# Designing a nanobody for an acidic loop and an open strand on a DUF995 protein

The target is a DUF995 domain-containing protein from unclassified Hydrogenophilales, and the chosen site asks a binder to do two kinds of chemistry at once. One side is a loop, Asp106 to Val110, where two acids run into a glycine and two hydrophobic residues. The other is a strand, Val94 to Glu97, that offers backbone as well as small side chains. Between them lie Asp41 and Ala42 on a helix.

The binder is a nanobody. In the starting design, Ser52 and Lys54 of CDR2 hydrogen-bond to the backbone of the acidic loop, while Ile104 of CDR3 pairs backbone to backbone with Pro95. All structures and all effects on binding described here are computed, taken from a structure prediction model's assessment of the interface, and none has been measured.

Residues are numbered sequentially along each chain, not by an antibody scheme.

Target sequence: MKRLIMFCLLAISGSAWAASPLTTDQVKALIAGNSAAGFADALGKNYTAYYSPDGRLIQLLEGKPRRVGTWKITEDAQFCTKFPSESERCTKVVPAENGEYQRVKDDGMVTNTWKKFTKGNAYKY

Starting nanobody, the first template: QVQLVESGGGLVQAGGSLRLSCVVSGSVSGIYQMGWYRQAPGKQRELVAAISTKGSTLYVDSVKGRFTISKDNAKKTVYLQMNSLKPEDTADYFCNLRYLSGRIRSVWGQGTQVTVSS

Computed backbone of the complex, before any changes:
């Protein structure tokens, strides 16, 4: 199971020259059809999520009911999420230490950290 | 080589105030974000507040309205003004610097203890 996440990590480790956000294809390979365990830096809370290939997003934020939103990746490699009653949020995805990824706004603020990926809908959303 | 030195911790009564400082020494380019984290005994280190190079700020809910992060670029210093302190704010407070070098990398300070007595 977890070996497929390592494939995505290997693809990113080849970017030695750029202080590089992931490309659109790299972000898609990382998350489409996969589950993530992450940390919402803005809330100080852990979460799990499933990113379905059709652009649906199911998230379980620590201490909150499950919620459903949408995700997309723009041609300029912005990863965008939209939950009902909230503004769309777009970030670039930047490799970090320990095989993690950070989602970074244009102003440089890290708002979210993807800690671990698992292939498929691992949390049975 | 980049080092972070925190100061300003100490013992304070509930309802009181403290100002933490974090001075960046050494050379680093590509600074992305600076922030304050805290760790209480037996707990994981958690974000308190962060500031980006462009001045955007982020606070966890438990400190919002009480704590203010700010920076002085000329002094290479980031501050945390902590008002209306509660015993629950008791922790070791760490400065963090994130910079971009192929990937986002972190530097941590050694920490400064804040103890809030009731």
């Amino acid at each position: 199971m977890k070996r497929l996440i390592m494939f995505c990590l290997l693809a990113i480790s080849g970017s030695a020259w750029a202080a590089s956000p992931l490309t659109t294809d790299q972000v898609k390979a990382l998350i489409a059809g996969n589950s993530a365990a992450g940390f919402a830096d803005a809330l100080g809370k852990n979460y799990t999520a499933y990113y379905s290939p059709d652009g649906r997003l199911i998230q379980l934020l620590e201490g909150k009911p499950r919620r459903v939103g949408t995700w997309k990746i723009t041609e300029d490699a912005q990863f965008c999420t939209k939950f009902p009653s909230e503004s769309e949020r777009c970030t670039k995805v930047v490799p970090a230490e320990n095989g993690e990824y950070q989602r970074v706004k244009d102003d440089g603020m890290v708002t979210n950290t993807w800690k671990k990926f698992t292939k498929g809908n691992a949390y049975k959303y | 080589q980049v080092q972070l030195v925190e100061s300003g911790g100490g013992l304070v009564q509930a309802g009181g105030s403290l100002r933490l400082s974090c001075v960046v020494s050494g050379s680093v380019s590509g600074i992305y974000q600076m922030g304050w984290y805290r760790q209480a005994p037996g707990k994981q280190r958690e974000l308190v507040a962060a500031i980006s190079t462009k001045g955007s700020t982020l606070y966890v809910d438990s400190v919002k309205g009480r704590f203010t992060i700010s920076k002085d670029n000329a002094k290479k210093t980031v501050y945390l003004q902590m008002n209306s302190l509660k015993p629950e704010d008791t922790a070791d407070y760490f400065c963090n610097l994130r910079y971009l070098s192929g990937r986002i990398r972190s530097v941590w300070g050694q920490g400064t203890q804040v103890t809030v007595s009731s």

## Step 1: Arg103Tyr

Problem: Arg103, in CDR3, lies against Pro95 and Ala96 of the target strand. Can an aromatic ring take over from its long, charged chain?

Solution: Predicted affinity decreases, and the template stays as it is. The model no longer places Tyr103 with confidence, so there are no new contacts to read. A rigid ring may simply suit this spot poorly.

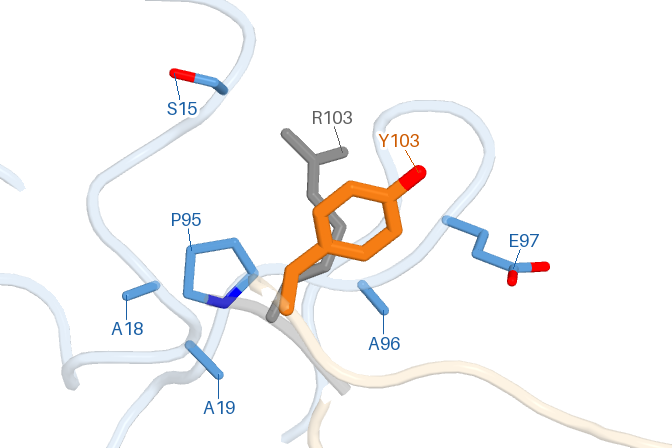
Arg103Tyr near target residues Pro95, Ala96 and Glu97, with the old side chain in gray, the new one in orange and the target in blue. These views use one predicted model apiece and draw its polar contacts as dashes; the text goes by what most predictions agree on, which may be fewer bonds.

## Step 2: Arg98Ile

Problem: Arg98, also in CDR3, only grazes the target at Asp41, Gln102 and Val110. Does such a lightly engaged residue need its charge, or would a greasy isoleucine do?

Solution: The mutation is predicted to be very harmful, and the template is unchanged. The binding pose itself becomes uncertain. Isoleucine gives up a positive charge in the neighborhood of Asp41, which is a likely part of the cost even though the direct contacts were slight.

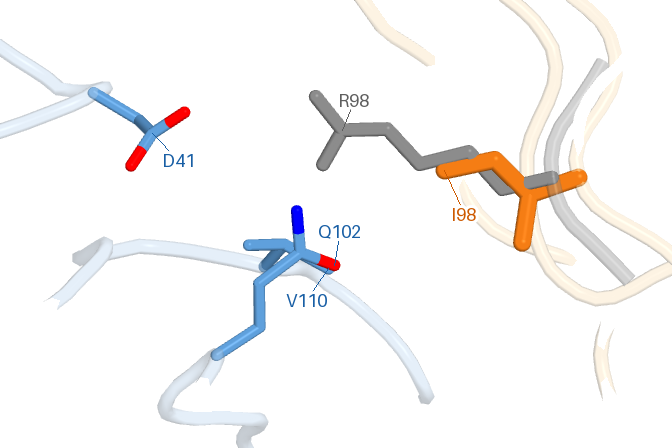
Arg98Ile, laid onto the earlier design's pose, near target residues Asp41, Gln102 and Val110.

## Step 3: Gln33Asn

Problem: Gln33 in CDR1 rests on Val110 of the target loop. Asparagine carries the same amide on a shorter chain. Does one carbon matter?

Solution: Predicted affinity increases greatly, and Gln33Asn joins the template. Asn33 now touches Met109 as well as Val110, and its side chain hydrogen-bonds to the backbone of Val110. Elsewhere, Ile104 gains contact with Ala96 while Tyr32 loses Val110. The shorter amide seems better placed to satisfy the loop's backbone.

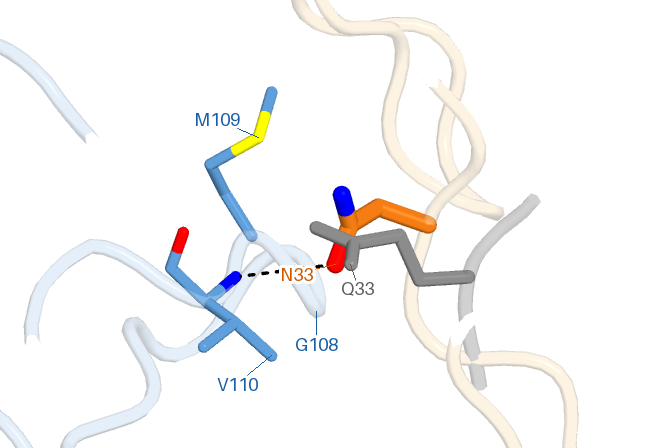
Gln33Asn near target residues Gly108, Met109 and Val110.

## Step 4: Lys54Val

Problem: Lys54 in CDR2 reaches the acidic end of the loop, where its side chain hydrogen-bonds to the backbone of Asp106 and lies along Asp107. What happens if it becomes a short hydrophobic residue?

Solution: This one is predicted to be very harmful, so Lys54 stays. Val54 makes only faint contact with Asp107, and the disturbance spreads: Asn33 loses Met109, and Ser52 loses both Gly108 and Met109. Valine has neither the charge nor the hydrogen-bonding group that lysine brings to this acidic stretch, which probably explains much of the loss.

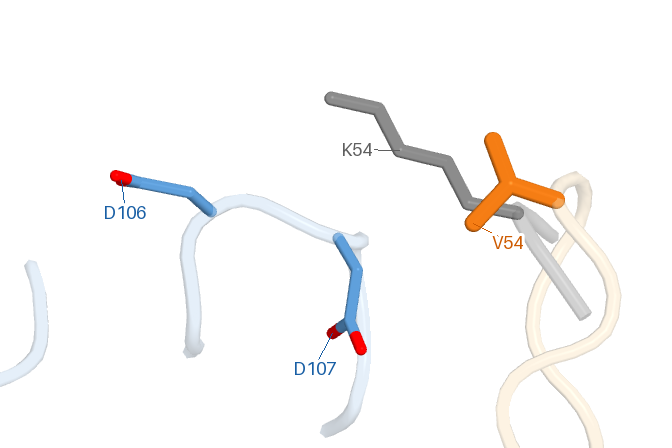
Lys54Val near target residues Asp106 and Asp107.

## Step 5: Leu58Trp

Problem: Leu58, at the far end of CDR2, sits on Ala42 of the target helix. Could a much larger tryptophan cover more of this hydrophobic patch?

Solution: Predicted affinity drops sharply, and the template keeps Leu58. The model finds no pose it trusts for Trp58. The likeliest reading is that the indole is too large for the space leucine occupies.

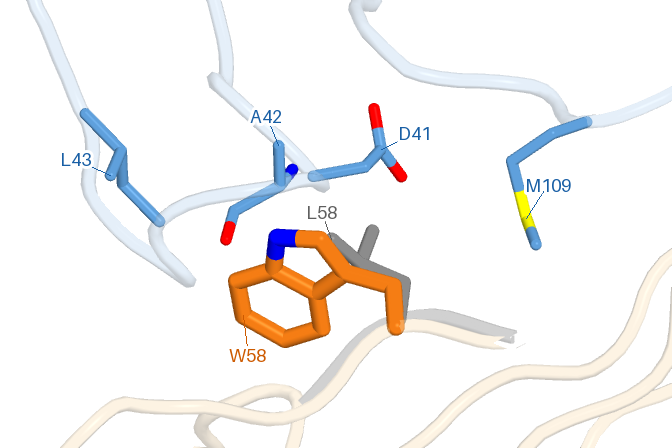
Leu58Trp, laid onto the earlier design's pose, near target residues Asp41, Ala42, Leu43 and Met109.

## Step 6: Ala50Lys + Leu58Glu + Arg105His

Problem: Ala50 of CDR2 touches Met109, Leu58 touches Ala42, and Arg105 of CDR3 lies against Glu97. Can three polar or charged replacements find better partners?

Solution: Together they are predicted to be harmful, and none is carried forward. Yet the contacts look richer. Lys50 forms a salt bridge with Asp41 and hydrogen-bonds to the backbone of Val110, His105 hydrogen-bonds to Glu97, and Glu58 still rests on Ala42. The contacts therefore don't explain the result. One possible cost is setting a charged glutamate against Ala42, but the three mutations cannot be separated here.

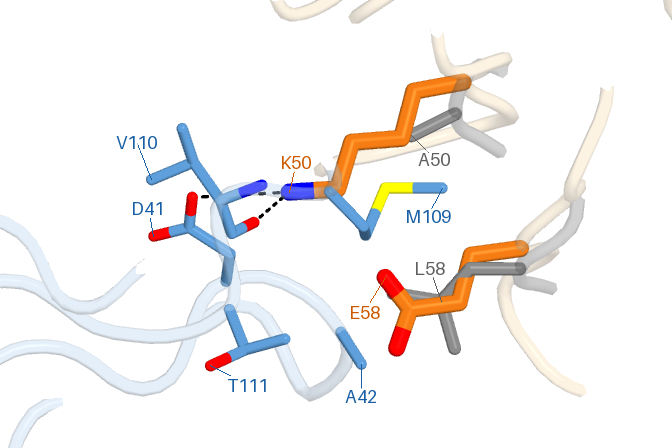
Ala50Lys and Leu58Glu near target residues Asp41, Ala42, Met109, Val110 and Thr111.

## Step 7: Tyr32Leu

Problem: Tyr32 in CDR1 touches Val104 and Gly108. Is the aromatic ring needed, or will a smaller aliphatic side chain serve?

Solution: Predicted affinity increases, and Leu32 enters the template. The contact list hardly advertises this: Leu32 keeps Gly108 but gives up Val104, and several neighboring contacts thin out. The one clear gain is a hydrogen bond from the Asn33 side chain to the backbone of Gly108. Leucine may leave Asn33 freer to make it, though that remains a tentative account.

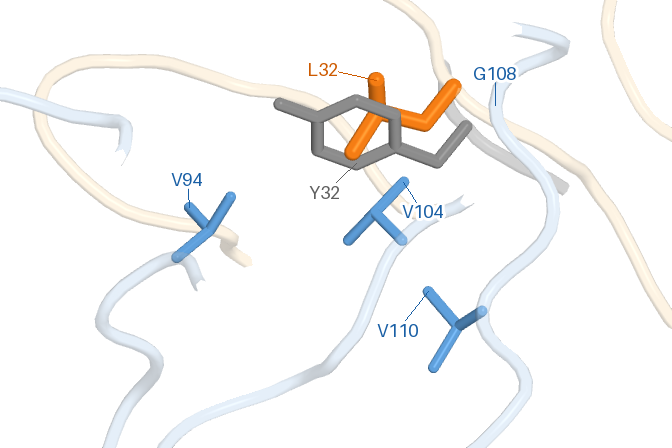
Tyr32Leu near target residues Val94, Val104, Gly108 and Val110.

## Step 8: Ser52Asp + Arg103Leu + Arg105Phe

Problem: Ser52 of CDR2 hydrogen-bonds through its side chain to the backbone of Asp107. Arg103 covers Trp17, Pro95 and Ala96, and Arg105 brushes Glu97. Can all three change at once, adding an acid in CDR2 and hydrophobic groups in CDR3?

Solution: The combination is predicted to be very harmful, and the template is kept. Confidence in the pose is lost, leaving no reliable new contacts. Aspartate is bulkier than serine in a closely packed position, which may contribute, but no single mutation can be blamed.

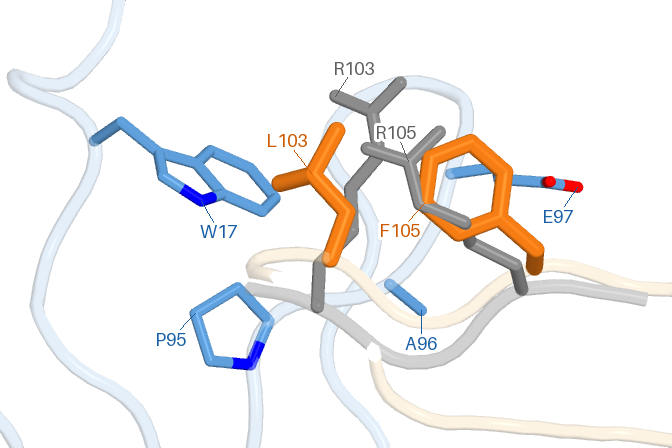
Arg103Leu and Arg105Phe, laid onto the earlier design's pose, near target residues Trp17, Pro95, Ala96 and Glu97.

## Step 9: Arg103Asp

Problem: Arg103 still spans Trp17, Pro95 and Ala96. What if its charge is reversed and its chain shortened?

Solution: Predicted affinity decreases, so arginine remains. Asp103 holds on to Pro95 and Ala96 but loses Trp17. Small gains appear elsewhere, with Ser52 reaching Gly108 and Leu100 reaching Ala19, and they don't compensate. A negative charge in the neighborhood of Glu97 is a plausible handicap.

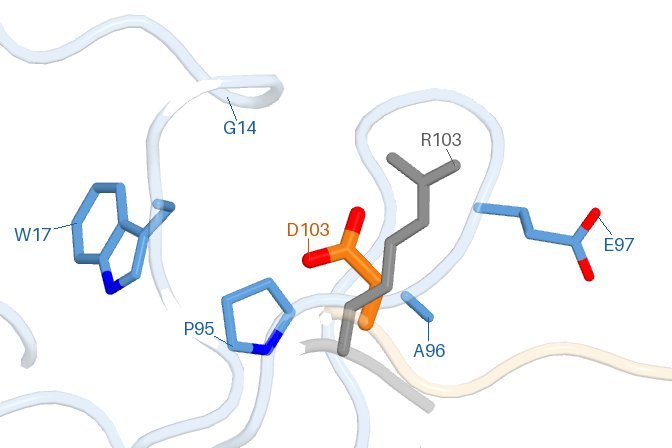
Arg103Asp near target residues Trp17, Pro95, Ala96 and Glu97.

## Step 10: Ala50Asp + Ser52Leu + Arg98Val

Problem: Ala50 touches Met109, Ser52 hydrogen-bonds to the backbone of Asp107, and Arg98 now rests on Val110. Will the site accept an acid at 50 and aliphatic side chains at 52 and 98?

Solution: Far from it: the trio is predicted to be very harmful, and the template does not move. The model cannot settle on a pose. Two small CDR2 residues have grown larger, a likely source of strain, although Arg98Val also removes a positive charge and the contributions stay tangled.

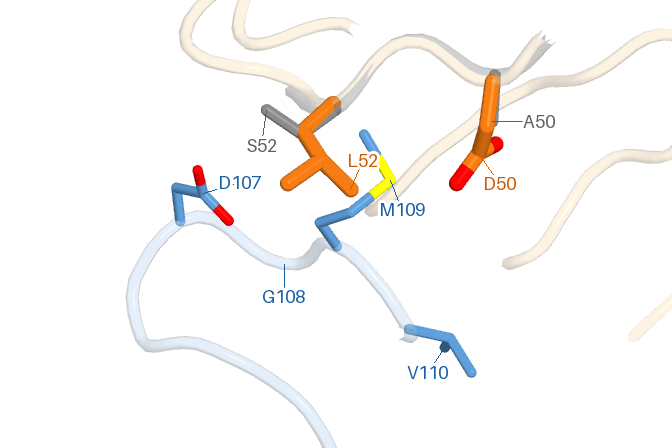
Ser52Leu and Ala50Asp, laid onto the earlier design's pose, near target residues Asp107, Gly108, Met109 and Val110.

## Step 11: Leu100Glu

Problem: Leu100 of CDR3 makes light contact with Ser20 and Val94. At such a loose edge, is a charged residue tolerated?

Solution: The mutation is predicted to be harmful, and Leu100 is retained. Glu100 does lie against Val94, so contact alone is not what is missing. Placing a charge against a hydrophobic valine is a poor match, and that probably matters here.

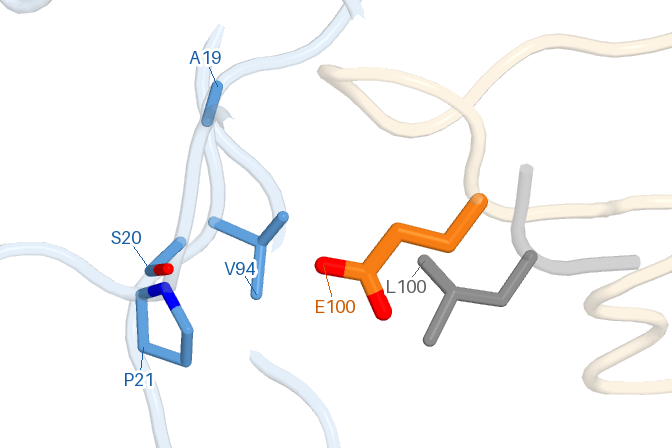
Leu100Glu near target residues Ala19, Ser20, Pro21 and Val94.

## Step 12: Thr53Asn + Arg98Lys + Arg103Ile

Problem: Thr53 of CDR2 just reaches Asp107, Arg98 rests on Val110, and Arg103 covers Trp17, Pro95 and Ala96. Can the first two change conservatively while 103 becomes a branched aliphatic?

Solution: Predicted affinity increases, and all three mutations enter the template. Ile103 leaves Trp17 but touches Pro95, Ala96 and Glu97, and neighboring Ile104 adds a backbone-to-backbone hydrogen bond with Glu97. Asn53 and Lys98 make only slight contacts. The extra strand pairing may well help, but the credit belongs to the set.

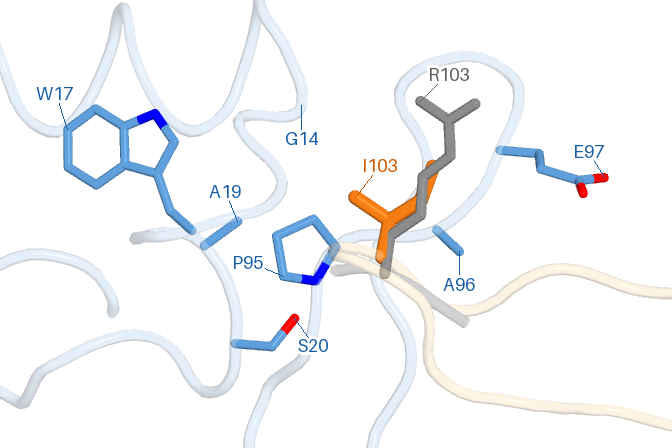
Arg103Ile near target residues Trp17, Pro95, Ala96 and Glu97.

## Step 13: Ala50Phe

Problem: Ala50 contacts Met109 with a single methyl group. Would a large aromatic ring make more of that hydrophobic neighbor?

Solution: The change is predicted to be very harmful, and alanine stays. Phe50 reaches both Asp41 and Met109, and Lys54 regains its hydrogen bond to the backbone of Asp106. In exchange, Leu47 loses Asp41 and Ser52 loses Gly108. The ring appears to push its neighbors out of place.

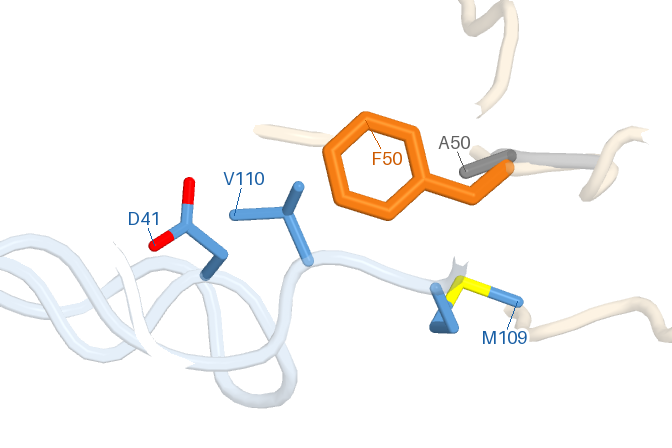
Ala50Phe, with the old binder laid onto the new pose, near target residues Asp41, Met109 and Val110.

## Step 14: Ile51Phe

Problem: Ile51 of CDR2 barely meets the target, at Met109. Can a bulkier aromatic here change anything?

Solution: It is predicted to be helpful, and Phe51 joins the template. Its own contact with Met109 remains faint. The differences lie in the framework, where Gln44 and Glu46 now touch Phe39 and the backbone of Asp61 pairs with that of Ala42. The effect is probably indirect, with the larger side chain shifting how the nanobody settles.

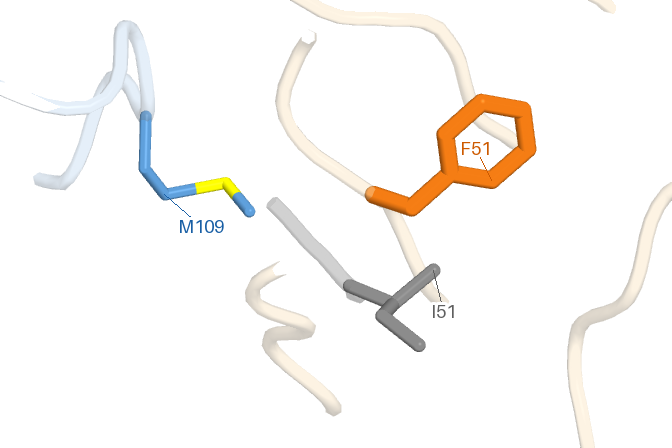
Ile51Phe near target residue Met109.

## Step 15: Lys54Arg + Thr57Tyr + Ile103Phe

Problem: Lys54 lies on Asp107, Thr57 of CDR2 grazes Met109, and Ile103 covers Pro95, Ala96 and Glu97. Can a different base and two aromatic rings improve on them?

Solution: Predicted affinity falls heavily, and the template is unchanged. Arg54 keeps Asp107 and gains a hydrogen bond to the backbone of Asp106, but Phe103 loses Glu97, and Ser52 loses its packing against Asp107 and Met109. The added aromatic bulk is a reasonable suspect, with no way to say which mutation weighs most.

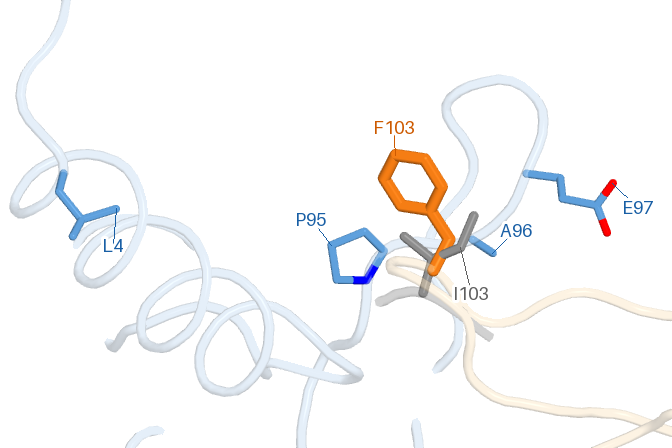
Ile103Phe near target residues Leu4, Pro95, Ala96 and Glu97.

## Step 16: Ser52Arg

Problem: Ser52 hydrogen-bonds to the backbone of Asp107 and nestles against Asp107, Gly108 and Met109. With acids so close, would a positive charge be an advantage?

Solution: No, the mutation is predicted to be very harmful, and serine is kept. The pose is no longer confident. Arginine's size probably outweighs any attraction between charges.

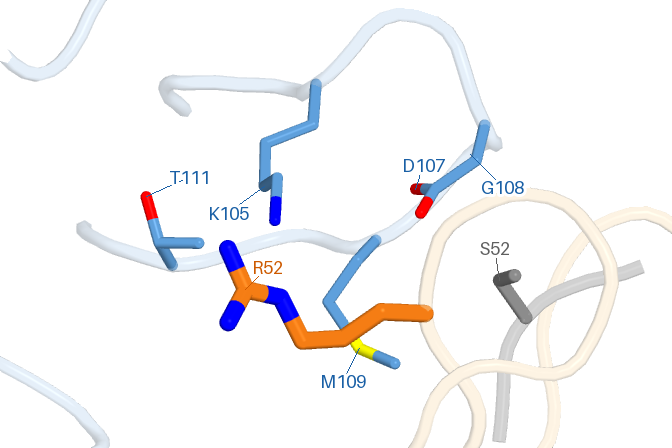
Ser52Arg, laid onto the earlier design's pose, near target residues Asp107, Gly108 and Met109.

## The best design

The best design overall is the template from the Ile51Phe step. It also carries Tyr32Leu, Gln33Asn, Thr53Asn, Arg98Lys and Arg103Ile, and its predicted affinity is far higher than that of the starting nanobody.

Best design: QVQLVESGGGLVQAGGSLRLSCVVSGSVSGILNMGWYRQAPGKQRELVAAFSNKGSTLYVDSVKGRFTISKDNAKKTVYLQMNSLKPEDTADYFCNLKYLSGIIRSVWGQGTQVTVSS

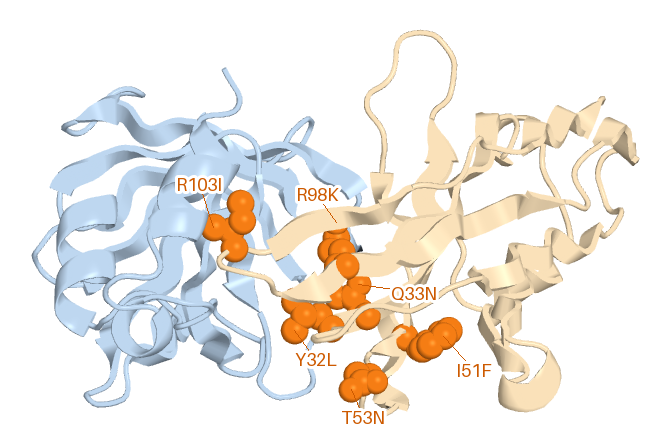
The whole complex of the best design, with the target in pale blue, the nanobody in pale orange and the side chains that differ from the start as orange spheres.

## What this target wants from a binder

The predictions favor small, polar groups that meet the target's 106–110 loop closely. Asparagine at 33 is the clearest gain, and its side chain reaches loop backbone. Position 52 wants serine: arginine fails alone, and aspartate and leucine fail in combinations. Position 50 favors alanine, since phenylalanine is harmful alone and lysine and aspartate sit in losing sets. Lysine at 54 supplies charge and hydrogen bonding that valine cannot, while arginine there was tried only alongside other changes.

Around this core, the predictions favor leucine at 32 and 58, with tryptophan at 58 a mutation to avoid. Phenylalanine at 51 helps, apparently from behind the contact surface.

On the strand side, Ile104 provides backbone pairing and was never varied. Position 103 looks best as isoleucine, though that comes from a combined step; tyrosine and aspartate are harmful there, and leucine and phenylalanine appear only in losing combinations. Position 98 seems to need a positive charge, and 100 prefers leucine to glutamate. Positions 53, 57 and 105 remain open, because they changed only in company.

The broader lesson is that more contacts do not guarantee a better prediction. Here, fit in the tight places counts for more than reach.